# A helical minibinder against the GTP-binding protein Era

The starting design is a 75-residue minibinder that lays its third and fourth helices against a helix and neighbouring loops of its target, the GTP-binding protein Era from Rhodospirillales.

Target sequence: MAEPRVRTEFWVKAQLRLCDQAMLPAFVRRRGDSDAGVVIVKLDRMNGTSEVFVQARAGDGSRGWVRGSGEGPVLDAEAESYIRRQLSFDPDIWVLELEDPGELYVLDGPLIT

Starting design: QKDEDLAIEIIERIGEERKDLYEKLKDSPEFEEFFNELVEELKEEYGDEDFEEELIELFIDFFEQFIEIRKKKQQ

Backbone model:
């Protein structure tokens, strides 16, 4: 089956546009593969902690997100170490960072547990 | 006129499948700006109709994000 696919770059641009409308500072820290790169979202809580999420697929094939480290906000250094490790395994990953102390951002899909 | 047809199809499809979302957003100037900018990005990057079902699901997710973020800002 040919798998139609929305390009990762379009998804990222849509998120940047969404954040701009909400006055949430957002930026692409690292550009990955335009067509199929996995996205890591880092939510900087601006208090020395951050939350990291990685695009993933559930067992039933549906799209979602996996928390990258911890069970809640972690120290920024821990978030950065996680991101660096993921990039060492997959250099095609995108890193999107938001400055979100108010917890305004919501992911476009569920957390996979 | 393919791009215009696609934008119309997206809105009509969402209005049929998720009327609740459409009703919340149809009279919002902020949403109209957001949607129009997404359609412009889509026209620049796609000419392939094979993405229609996945595209609709993606736009539904974007609509839900927009609504939820706006609701949080008002709190």
């Amino acid at each position: 089956m040919a798998e139609p696919r929305v390009r990762t770059e379009f998804w990222v641009k849509a998120q940047l546009r969404l954040c701009d409308q909400a006055m949430l500072p957002a930026f692409v820290r690292r550009r990955g593969d335009s067509d199929a790169g996995v996205v890591i979202v880092k939510l900087d809580r601006m208090n020395g902690t951050s939350e990291v999420f990685v695009q993933a697929r559930a067992g039933d094939g549906s799209r979602g997100w996996v928390r990258g480290s911890g069970e809640g906000p972690v120290l920024d250094a821990e978030a950065e170490s996680y991101i660096r490790r993921q990039l060492s395994f997959d250099p095609d990953i995108w890193v999107l960072e938001l400055e979100d102390p108010g917890e305004l951002y919501v992911l476009d899909g569920p957390l996979i547990t | 006129q393919k791009d215009e047809d696609l934008a119309i199809e997206i809105i009509e499809r969402i209005g049929e499948e998720r009327k609740d979302l459409y009703e919340k957003l149809k009279d919002s100037p902020e949403f109209e700006e957001f949607f129009n900018e997404l359609v412009e990005e889509l026209k620049e990057e796609y000419g392939d109709e094979d993405f229609e079902e996945e595209l609709i699901e993606l736009f539904i997710d974007f609509f839900e994000q927009f609504i939820e973020i706006r609701k949080k800002k008002q709190q």

Binder helix 3 presents glutamates to the target's Arg7, Lys13 and Arg17, and nonpolar side chains to its Phe10, Ala14 and Leu18. Helix 4 runs alongside, reaching from target Val6 to the loop spanning Glu103 to Asp108.

All structures and changes in binding described here are computed, not measured. Each step mutates the parent, the best design up to that point.

## 1. Phe51 to Tyr, Gln65 to Asn

Phe51, in a binder loop, rests on target Pro4, Arg5 and Val6. Gln65, on helix 4, hydrogen-bonds to target Gln15 and the Val106 backbone while lying against Leu18 and residues 106 to 108. The mutant comes out far behind in the prediction and is discarded. No reliable pose emerges to show why. Asparagine may be too short to bridge the target's helix and loop, but the tyrosine could also contribute.

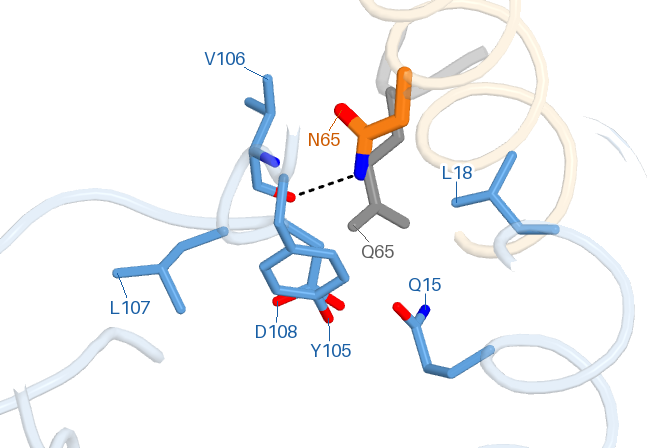
Gln65 to Asn near target Gln15 and Val106, with the old side chain gray, the new one orange and target residues blue. Each close-up shows one of several predicted models, with close polar atoms joined by dashes; some don't hold up in repeat predictions, and the text doesn't count them.

## 2. Glu45 to Asp, Phe62 to Trp

Glu45 on helix 3 forms salt bridges with target Arg7 and Lys13, and Phe62 on helix 4 touches target Trp11 and Ala14. Predicted binding is essentially unchanged, so the parent stays. The shorter aspartate reaches only Lys13, while the tryptophan adds contact with target Phe10. Loss and gain may cancel, or neither may matter much.

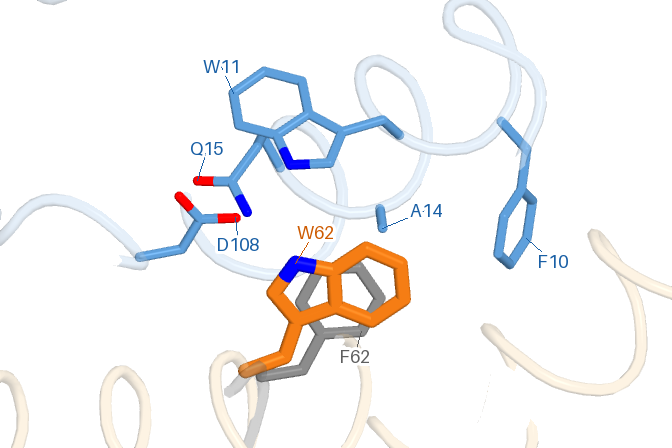
Phe62 to Trp beside target Phe10, Trp11 and Ala14.

## 3. Phe34 to His, Ile69 to Tyr

Phe34 on helix 3 covers target Arg17, Leu18 and Gln21, and Ile69 on helix 4 meets target Leu18 and Tyr105. The pair is predicted to impair binding severely and is dropped. The binder cannot be placed with confidence. Both mutations bring polar groups toward Leu18, and tyrosine adds bulk, so either might disturb this nonpolar patch.

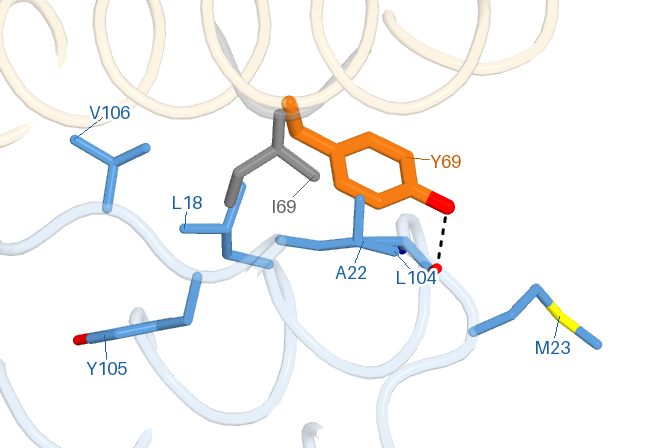
Ile69 to Tyr among target Leu18, Ala22, Leu104 and Tyr105.

## 4. Leu38 to Trp, Gln65 to Ser

Leu38 on helix 3 sits over target Ala14, while Gln65 links target Gln15 to the Val106 backbone. The modelled interface deteriorates sharply, and the parent stands. Serine keeps only the contact with target Leu18, and the much larger tryptophan still touches just Ala14. The lost hydrogen bonds are a likely cause, perhaps compounded by crowding at position 38.

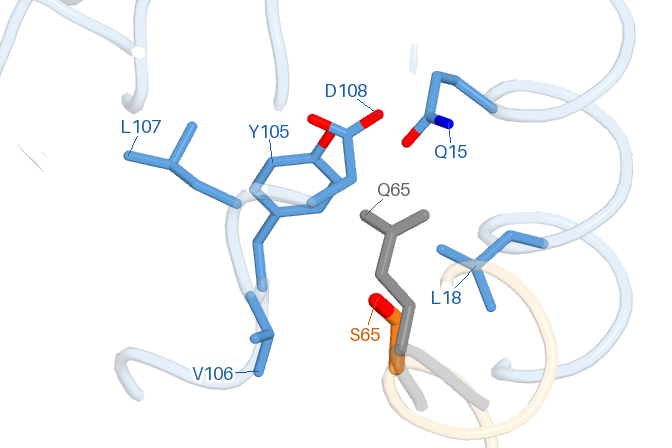
Gln65 to Ser with target Gln15, Leu18 and Val106.

## 5. Glu41 to Gln, Lys73 to Met

Glu41 on helix 3 leans on target Phe10 and pairs with Lys13. Lys73, late in helix 4, touches target Leu104 and hydrogen-bonds to the Ala22 backbone. This design is predicted to bind worse and is not kept. Gln41 trades the salt bridge for hydrogen bonds to target Arg17 and the Phe10 backbone, while Met73 retains the packing but cannot donate a hydrogen bond. Either loss could explain the decline.

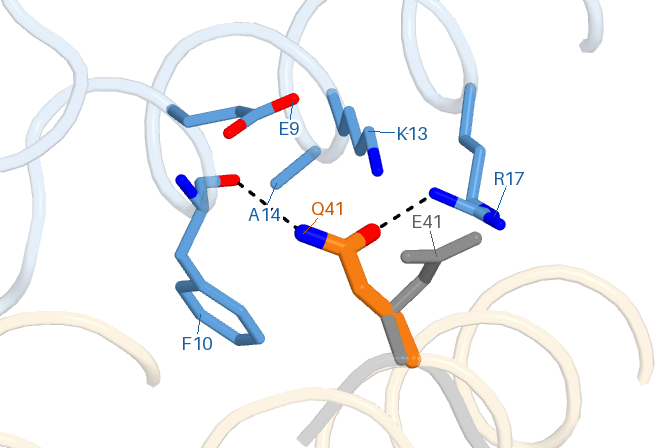
Glu41 to Gln facing target Phe10, Lys13 and Arg17.

## 6. Phe34 to Lys, Asp50 to Gln

Phe34 spans target Arg17, Leu18 and Gln21, whereas the binder's loop residue Asp50 only grazes target Pro4. The mutations are expected to reduce affinity greatly, and neither is retained. Lys34 touches Gln21 alone. Since position 50 stays peripheral, the likelier cause is lost cover over Leu18, together with a positive charge placed near Arg17.

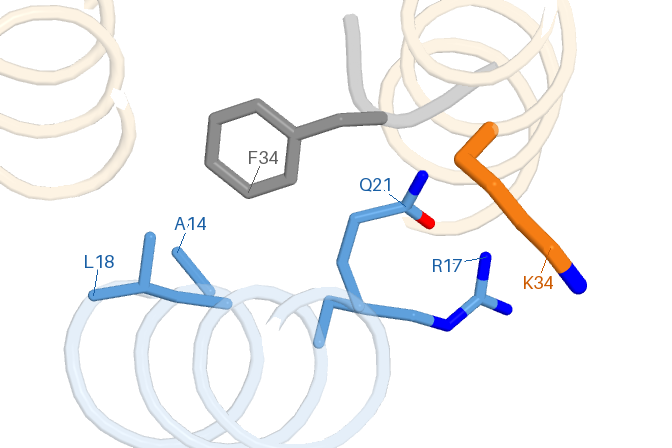
Phe34 to Lys beside target Arg17, Leu18 and Gln21.

## 7. Phe34 to Thr, Gln65 to Ile

Both original residues touch target Leu18, and Gln65 also hydrogen-bonds to the target's helix and loop. In the prediction the mutant falls far behind the parent, which remains. Thr34 hydrogen-bonds to target Gln21 but gives up the ring's packing. Ile65 keeps much of its packing but forms no hydrogen bonds. Each site plausibly receives unsuitable chemistry, though the effects cannot be separated.

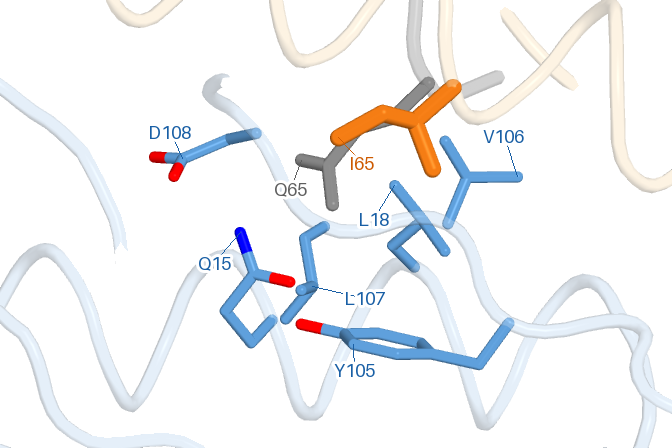
Gln65 to Ile near target Gln15, Leu18, Val106 and Asp108.

## 8. Gln65 to Tyr, Lys73 to Met

Gln65 and Lys73 fasten helix 4 to the target backbone, at Val106 and Ala22 respectively. Replacing both is predicted to impair binding heavily, so the parent is kept. The model gives no dependable pose. Methionine cannot supply lysine's hydrogen bond and a tyrosine ring is unlikely to reproduce the amide's geometry, so both attachments may be lost.

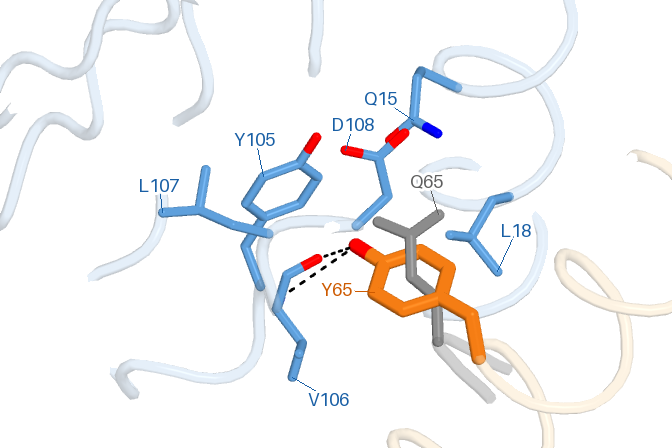
Gln65 to Tyr with target Gln15, Leu18 and Tyr105 through Asp108.

## 9. Glu54 to Asp, Phe62 to Val

Glu54, early in helix 4, lies against target Arg5 and Val6 and hydrogen-bonds to the Val6 backbone. Phe62 rests on target Trp11 and Ala14. The mutant is predicted to bind better and becomes the parent.

Both new residues touch less: Asp54 keeps only Arg5, and Val62 just brushes the target helix. Elsewhere, however, binder Leu38 reaches target Phe10, binder Leu58 reaches Trp11, and Gln65 adds a hydrogen bond to target Tyr105. Smaller side chains may let their neighbours settle more closely, though neither mutation can be credited alone.

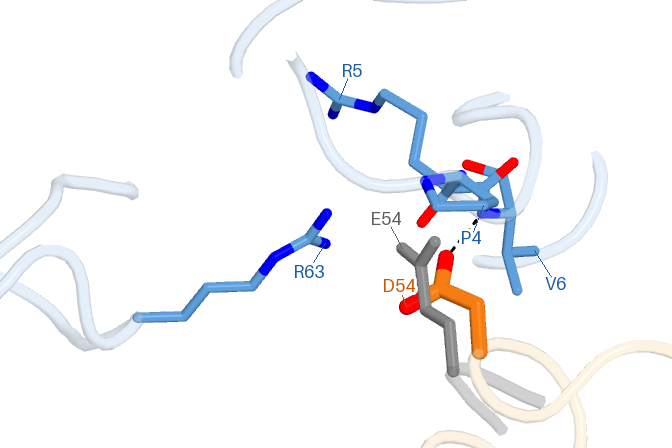
Glu54 to Asp near target Pro4, Arg5, Val6 and Arg63.

## 10. Glu41 to Ser, Lys73 to Glu

In this parent, Glu41 pairs with both Lys13 and Arg17 of the target, and Lys73 still bonds to the target's Ala22 backbone. The modelled interface deteriorates, and the mutations are dropped. Ser41 hardly reaches Arg17, and Glu73 touches target Leu104 without the hydrogen bond. As in step 5, the acid at 41, the donor at 73, or both appear useful.

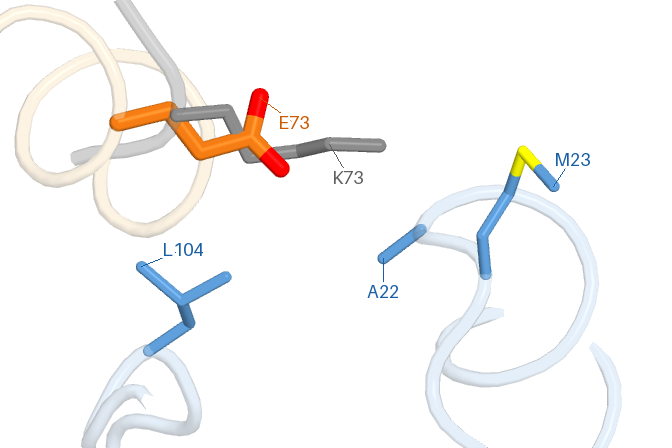
Lys73 to Glu beside target Ala22, Met23 and Leu104.

## 11. Glu41 to Leu, Gln65 to Leu

Glu41 holds its salt bridges to target Lys13 and Arg17, and Gln65 bonds to target Gln15, Tyr105 and the Val106 backbone. The two leucines are expected to reduce affinity steeply and are not carried forward. Both pack against the target, Leu41 on Phe10, Lys13 and Ala14, and Leu65 on Leu18, Val106 and Asp108. Nonpolar contact apparently cannot repay the lost polar interactions.

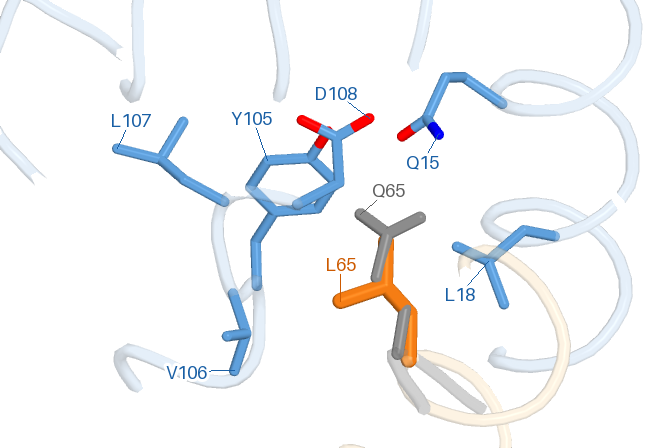
Gln65 to Leu among target Gln15, Leu18, Tyr105 and Val106.

## 12. Leu55 to Thr, Val62 to Thr

On helix 4, Leu55 contacts target Val6 and Phe10, while Val62 skims target Ala14, Gln15 and Leu18. The mutant comes out about level in the prediction, leaving the parent in place. Both threonines make only glancing contact, which suggests that these positions bear little of the load.

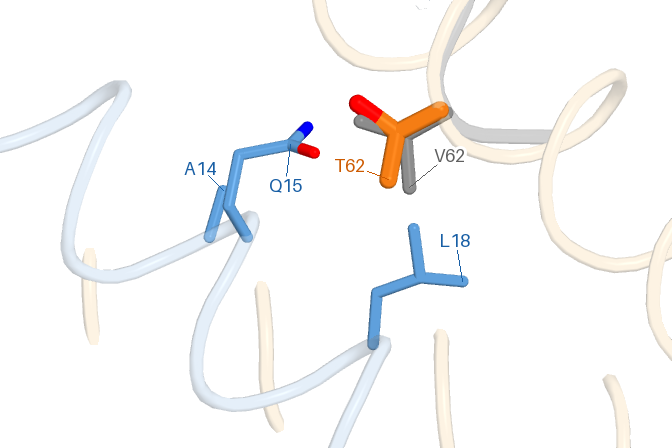
Val62 to Thr opposite target Ala14, Gln15 and Leu18.

## 13. Leu42 to Tyr, Glu52 to Ser

Leu42 on helix 3 lies against target Phe10, and the binder's loop residue Glu52 scarcely reaches target Pro4. Together the mutations are predicted to improve binding, and both pass into the parent. Tyr42 keeps the Phe10 contact, and Ser52 settles against Pro4. A second aromatic ring may suit Phe10, or the small serine may let the loop approach more closely.

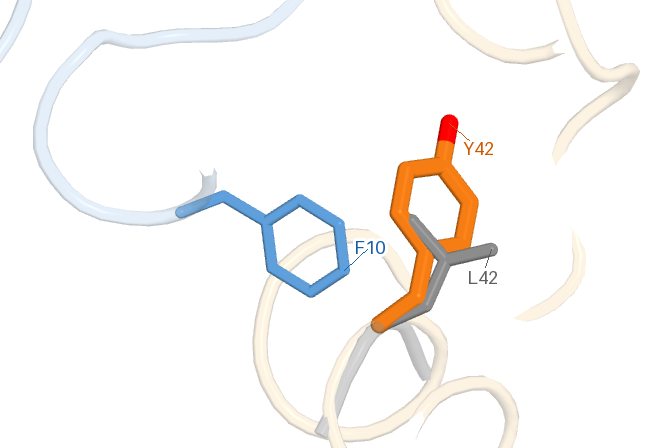
Leu42 to Tyr next to target Phe10.

## 14. Val62 to Thr, Gln65 to Trp

Val62 makes only light contact with the target helix, whereas Gln65 bonds to target Gln15, Tyr105 and Val106. The design is predicted to bind far worse and is set aside. Thr62 touches target Leu18, and Trp65 spreads over Leu18, Cys19, Tyr105 and Val106 without hydrogen bonding. Because Thr62 is tolerated in step 12, losing the glutamine is the probable cause.

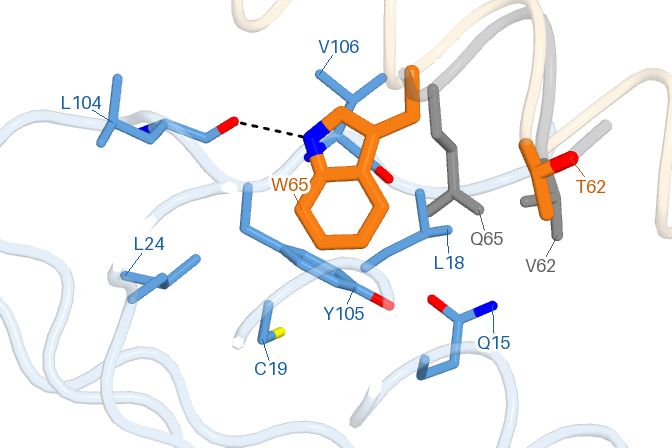
Gln65 to Trp and Val62 to Thr with target Gln15, Leu18, Cys19 and Tyr105.

## 15. Phe34 to Leu, Leu55 to Thr

Phe34 still covers target Arg17, Leu18 and Gln21, and Leu55 touches target Val6. This pair is expected to enhance affinity and defines a new parent. Leu34 preserves the ring's contacts, while Thr55 largely withdraws from Val6. Along helix 3, Glu33 now meets target Gln21 and Glu44 forms a salt bridge with target Lys13.

Unlike histidine, lysine or threonine, leucine keeps position 34 fully nonpolar, and its smaller size may help the helix seat. Thr55 brings no evident gain in step 12, which points toward Leu34 without isolating it.

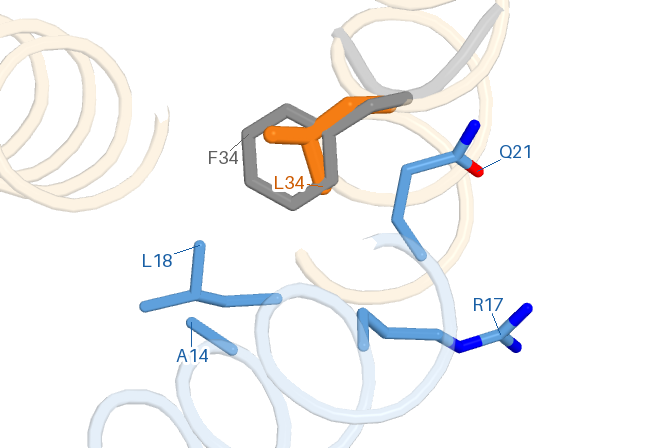
Phe34 to Leu against target Arg17, Leu18 and Gln21.

## 16. Ile8 to Ala, Glu37 to Ala

Binder Ile8, on helix 1, has no lasting contact with the target. Glu37 on helix 3 rests on target Arg17, close to the like-charged Asp20. Predicted binding hardly moves, and the parent is retained. Ala37 still touches Arg17, so the carboxylate seems dispensable, perhaps because attraction and repulsion roughly balance here.

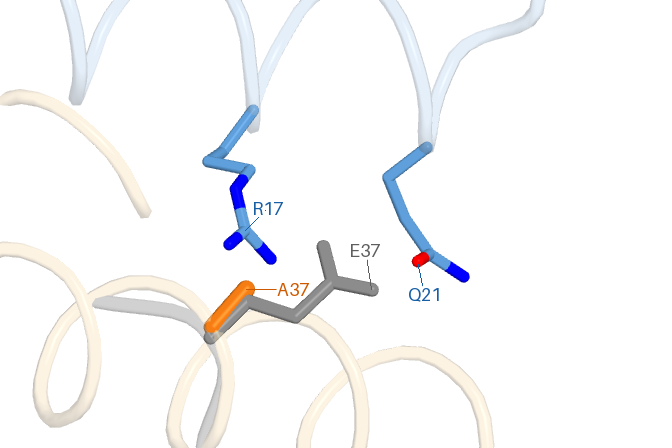
Glu37 to Ala near target Arg17 and Gln21.

## 17. Glu33 to Gln, Glu40 to Tyr

On helix 3, Glu33 touches target Gln21, while Glu40 has no regular partner on the target. The modelled interface neither improves nor deteriorates appreciably, and the parent stays. Gln33 keeps the same contact, Tyr40 merely grazes target Arg17, and binder Glu44 loses its salt bridge to Lys13. These edge interactions appear to matter little.

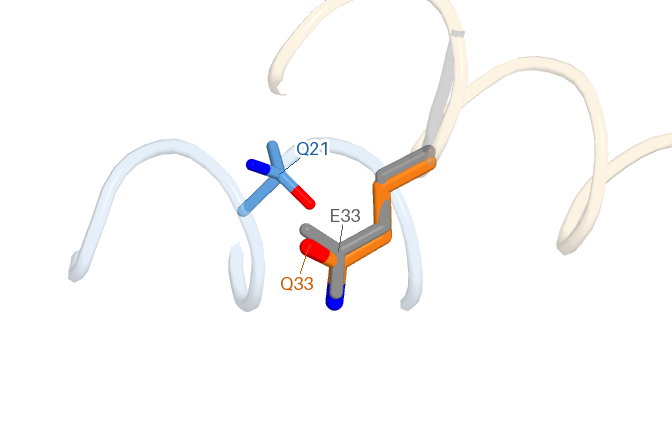
Glu33 to Gln beside target Gln21.

## The resulting design

The best design is the parent from step 15, which comes out far ahead of the start in the prediction and has a confidently modelled interface. It carries Phe34 to Leu, Leu42 to Tyr, Glu52 to Ser, Glu54 to Asp, Leu55 to Thr and Phe62 to Val.

Final design: QKDEDLAIEIIERIGEERKDLYEKLKDSPEFEELFNELVEEYKEEYGDEDFSEDTIELFIDVFEQFIEIRKKKQQ

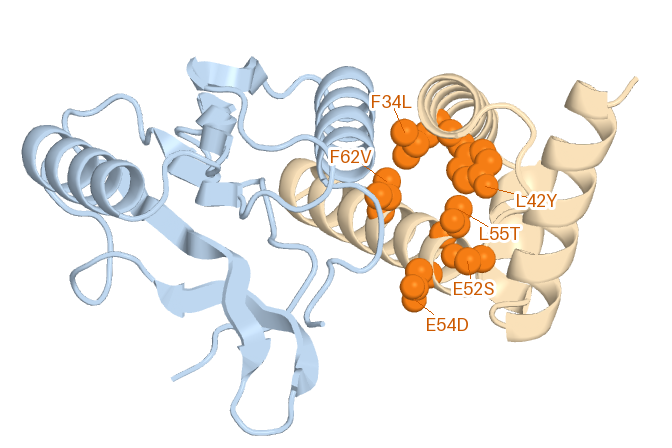
The whole final complex, with the target pale blue, the binder pale orange and side chains that differ from the start as orange spheres.

## What this target wants from a binder

The predictions most consistently favor glutamine at binder position 65, where its amide links target Gln15 to Tyr105 and the Val106 backbone. Every design with a shorter, aliphatic or aromatic replacement falls far behind, although each also carries a second mutation.

They also favor nonpolar cover along the target helix. Binder Leu34, Phe66 and Ile69 surround the stretch from target Leu18 to Ala22, and binder Tyr42, Tyr46 and Leu58 gather around target Phe10. At the margins, the favored design has an acid at 41 facing target Lys13 and Arg17, and a lysine at 73 bonding to the Ala22 backbone, though their separate contributions remain unresolved.

Positions 54, 55 and 62 accept smaller side chains, and positions 33, 37 and 40 appear not to need their charge. On the computed evidence, a designer should avoid polar or charged residues at 34, removing the native charges at 41 and 73 together, and trading the hydrogen bonds at 65 for nonpolar bulk.